Interviewer: The target is a putative restriction endonuclease domain-containing protein from unclassified Alphaproteobacteria: MNAPLDLKLRKPEFLRWVQEREGRYELKGGIVTVQAGTTRGHAIICARFLSEILGQLDRNAWEACIADLGVEIGETVRYPDVLVESAGRDGRDLSTSEPALLVEVLSPSSVGTDMTEKPAEYAMLPTLKAYIVASQEEPIVWIWSRGQPQGGAVGEMPQQPLEIAGRDGIIEVPDLGLALSLSEIYRSIGTQ

The starting nanobody is: QVQLQESGGGLVQAGGSLRLSCAASGNIKSLLIMGWYRQAPGKEREFVAAILKSGLTNYADSVKGRFTISRDNAKNTVYLQMNSLKPEDTAVYYCASGFLTYWGQGTQVTVSS

Designer: All structures and outcomes here are computed predictions, not measurements.

Interviewer: Numbering each chain sequentially, is the nanobody's L32A variant a stronger or weaker binder?

Designer: Neither; the prediction is about equal. In CDR1, leucine rests against target I140 and W142, which alanine only grazes, so that packing seems dispensable. The starting design remains our reference.

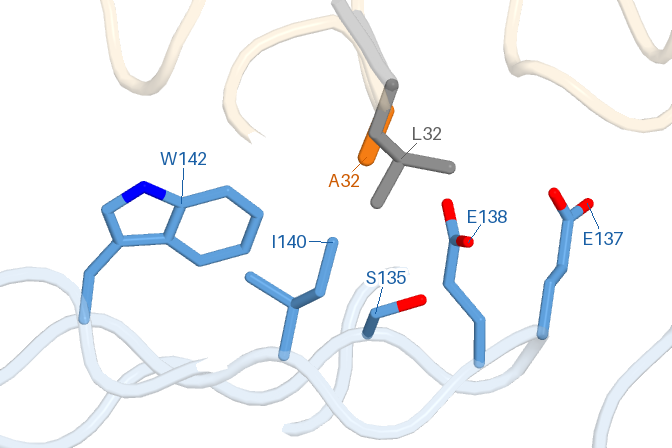
L32A, with the old side chain gray, the new one orange, and target residues including I140 and W142 blue. The close-ups each come from a single predicted structure, whose polar contacts are dashed; the text counts only contacts that most of the models share.

Interviewer: Should G98S be considered a downgrade?

Designer: Yes, a predicted downgrade. This CDR3 glycine brushes target M115. Serine reaches target W142, but binder S30 loses its hydrogen bond to target E163, and binder L100 leaves M115. Adding a side chain may shift the fit.

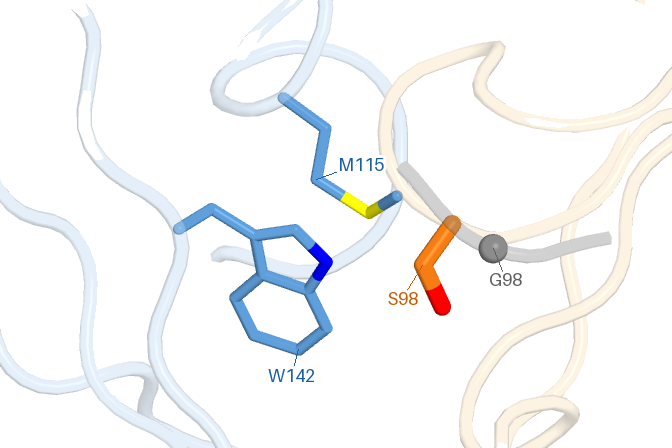
G98S beside target M115 and W142.

Interviewer: True or false: N58D boosts affinity.

Designer: False; predicted affinity falls. This CDR2 residue's hydrogen bond moves from the target's V111 backbone to that of G112. Binder S30 and I33 also lose target E163 and W142, respectively. Aspartate lacks asparagine's side-chain hydrogen-bond donor, which may force the rearrangement.

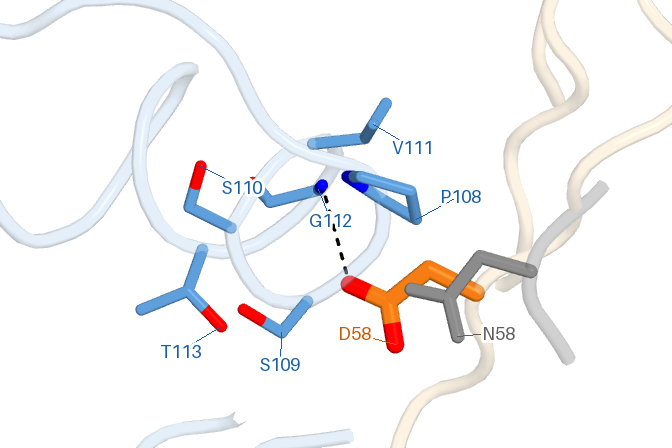
N58D along target P108 through T113.

Interviewer: After S54E+N58W, does the binder attach better?

Designer: No, it is predicted to attach far less well. The original CDR2 residues hydrogen-bond to target E137 and the V111 backbone; the variant has no reliable placement. Charge repulsion or tryptophan's bulk could be responsible.

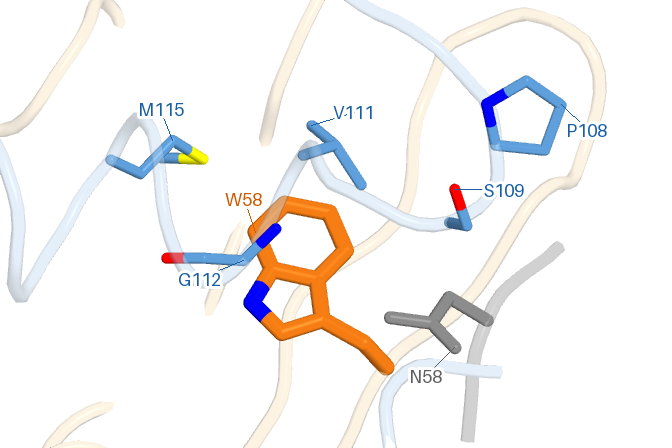
N58W near target P108, V111 and M115.

Interviewer: Pick the word for S54Y: stronger or weaker?

Designer: Much weaker in the prediction, with no dependable bound arrangement. Serine's small hydroxyl group bonds to target E137, and tyrosine's ring may be too large for that spot.

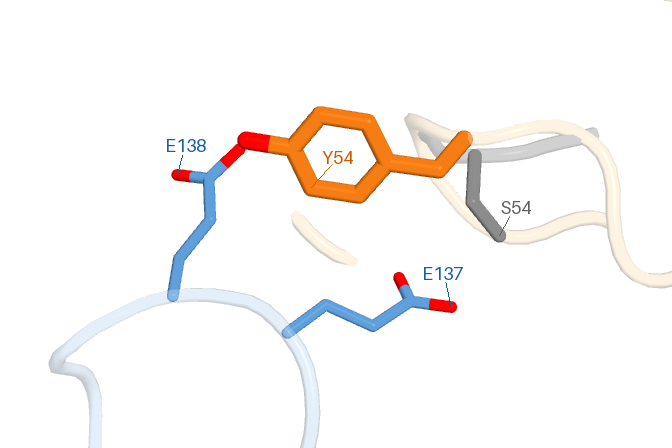
S54Y overlaid on the earlier design's pose, with target E137 and E138.

Interviewer: Is K29F a step down from the reference?

Designer: No, a predicted upgrade, and it becomes the reference. The CDR1 lysine only skims target I140 and E163, whereas phenylalanine lies against target E138, P139, I140, A165 and G166. Binder framework residue F47 also gains target T113. Covering the largely nonpolar patch probably outweighs losing binder S30's bond to E163.

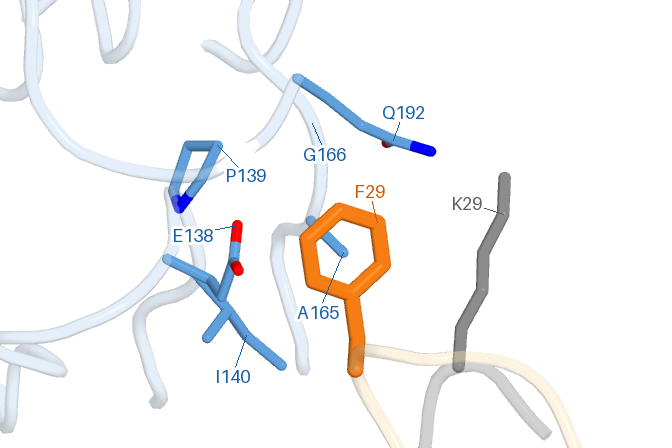
K29F among target E138, P139, I140, A165 and G166.

Interviewer: True or false: L32N+N58M raises affinity.

Designer: False; computed affinity drops sharply, and the placement becomes uncertain. In the reference, binder L32 meets target E138, while binder N58 touches target P108 and bonds to the V111 backbone. Methionine cannot replace that amide, though either change could be at fault.

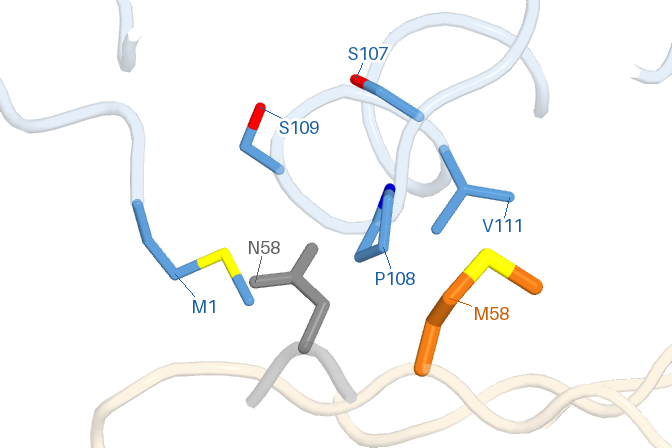
N58M near target P108, S109 and V111.

Interviewer: Does I28M+L52V make the binder hold on better?

Designer: No, the modelled hold is far poorer. In CDR1, I28 grazes target E138, T191 and Q192; methionine grazes only T191. In CDR2, the shorter valine trades target P108 and E137 for V111. Binder L100 gains target T116, apparently too little to compensate.

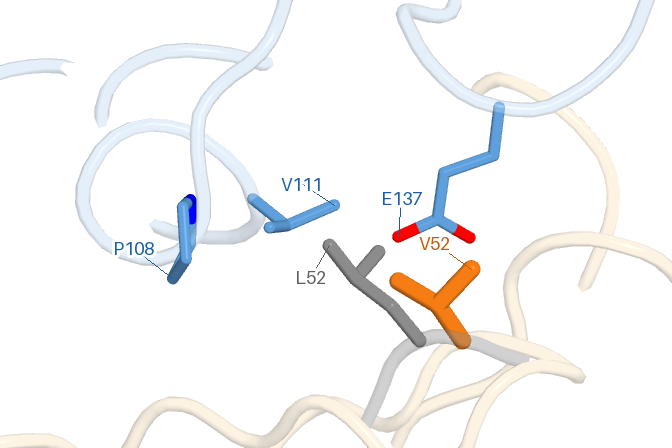
L52V with target P108, V111 and E137.

Interviewer: Is binding stronger or weaker with K53R?

Designer: Stronger, by prediction, so it joins K29F in the reference. The contacts don't explain why: this CDR2 lysine lightly touches target E137 and E138, arginine only E137, and binder F47 loses target T113.

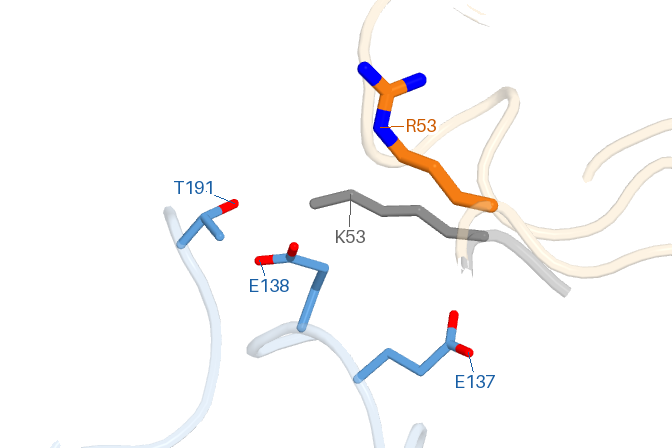
K53R near target E137, E138 and T191.

Interviewer: Would I28M alone count as a downgrade?

Designer: Yes, a computed downgrade. Isoleucine now sits against target Q192, while methionine finds no lasting contact, and binder L52 loses target E137. The branched side chain may support the loop better.

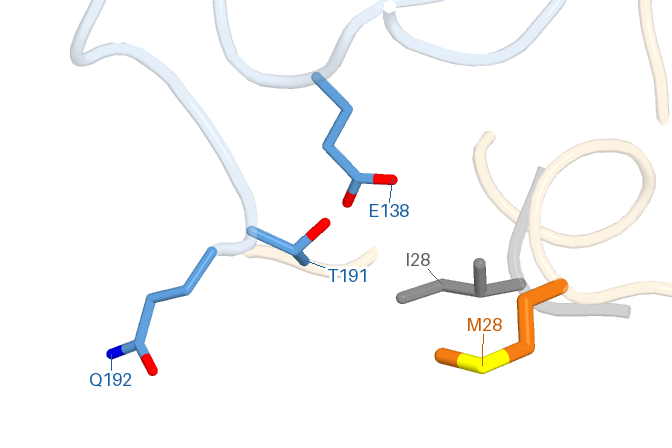
I28M with target E138, T191 and Q192.

Interviewer: True or false: S54N+L100R improves affinity.

Designer: False; expected affinity falls steeply, with no trustworthy pose. Binder S54 bonds to target E137, and L100 in CDR3 covers target M115 and T116. A charge may suit that surface poorly, but the two changes' effects cannot be separated.

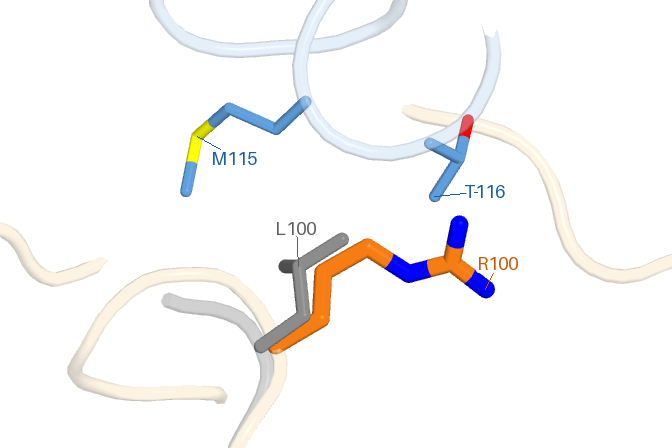
L100R overlaid on the earlier design's pose, with target M115 and T116.

Interviewer: Does the binder attach better after F29Y+G98Y?

Designer: No, far less well in the prediction, and its position is unresolved. Binder F29 covers the patch around target I140, while G98 just reaches target M115. Crowding at 98 would agree with G98S, though the added hydroxyl at 29 may also matter.

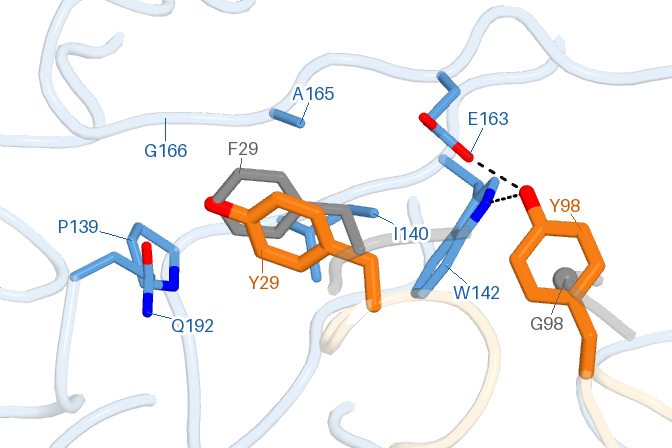
F29Y+G98Y with target residues including I140, W142 and A165.

Interviewer: Stronger or weaker for S30A?

Designer: Neither; predicted binding is about level. At this stage neither residue keeps a steady target contact from this CDR1 position, so there seems little to lose. The reference keeps serine.

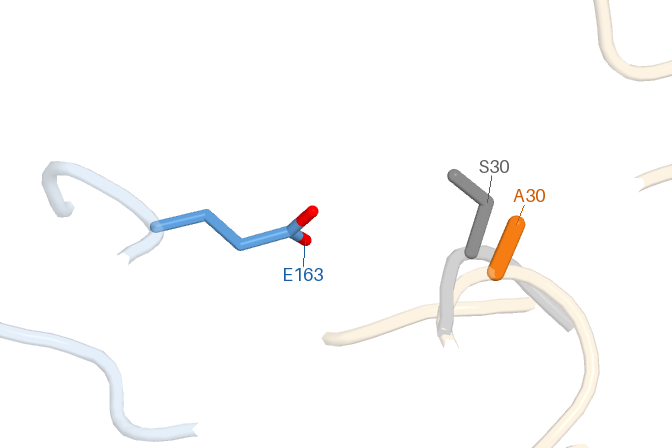
S30A with target E163.

Interviewer: Should we call F29S+L32Y a downgrade?

Designer: No, a predicted upgrade, and the new reference. S29 gives up phenylalanine's packing for a hydrogen bond to target E163. Y32 lies against target E138, I140 and W142 and hydrogen-bonds to S135 and E137. Binder S30 and T101 gain bonds to target E163 and Q160, respectively, and binder R53 forms a salt bridge with E138, although binder I28 and L52 lose target Q192 and E137. Tyrosine seems suited to this mixed polar and nonpolar surface, but the credit belongs to the pair.

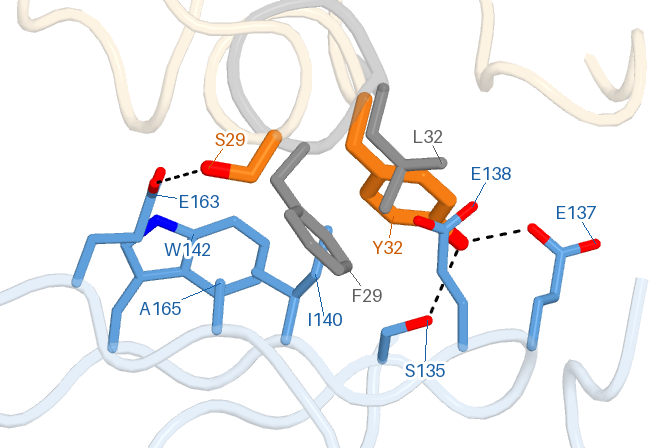
F29S+L32Y with target S135, E137, I140, W142 and E163.

Interviewer: True or false: L100G increases affinity.

Designer: False; modelled affinity drops greatly. Glycine abandons target M115 and T116 and only brushes Q160. Binder S29 loses its bond to target E163, and binder A50 and N58 shift partners. Leucine probably helps seat the whole interface.

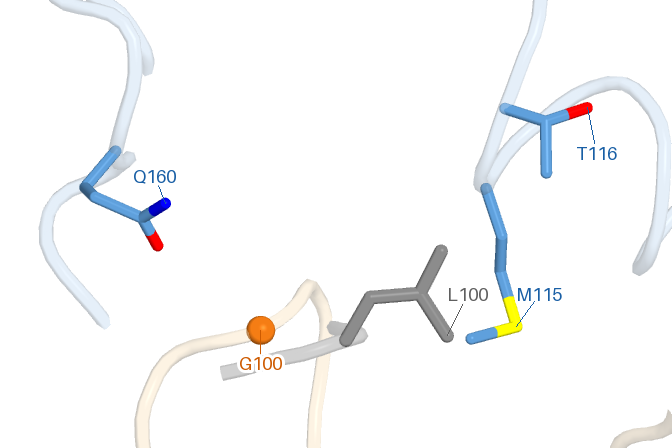
L100G with target M115, T116 and Q160.

Interviewer: Which design comes out best overall?

Designer: K29S+L32Y+K53R, predicted to bind far better than the start, with a confidently modelled interface: QVQLQESGGGLVQAGGSLRLSCAASGNISSLYIMGWYRQAPGKEREFVAAILRSGLTNYADSVKGRFTISRDNAKNTVYLQMNSLKPEDTAVYYCASGFLTYWGQGTQVTVSS

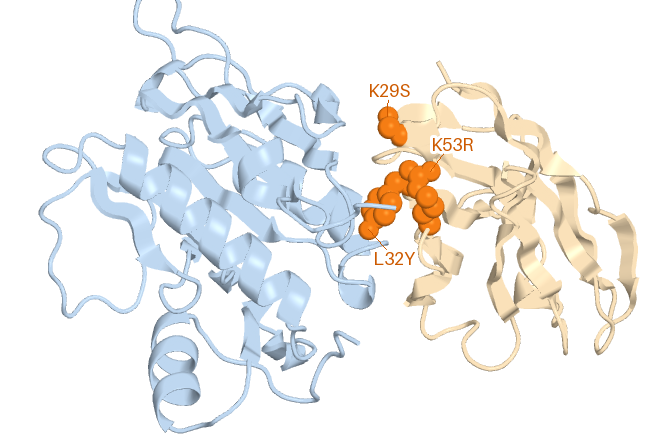
The final complex, with the target pale blue, the binder pale orange, and side chains differing from the start as orange spheres.

Interviewer: What does this target want from a binder?

Designer: The predictions favor a hydrophobic core: binder I33 and F99 against target M115 and W142, and binder L100 over target M115 and T116. For I33 and F99, that rests on contacts alone.

Around it, they favor well-placed polar groups. Tyrosine at 32, paired with serine at 29, combines packing with hydrogen bonds. Binder S29, R53 and S54 meet the target's acidic E163, E138 and E137, respectively, while binder N58 offers an amide to the target backbone.

They disfavor bulk at binder position 54, aspartate at 58, methionine at 28, even serine in place of G98, and stripping the side chain from L100.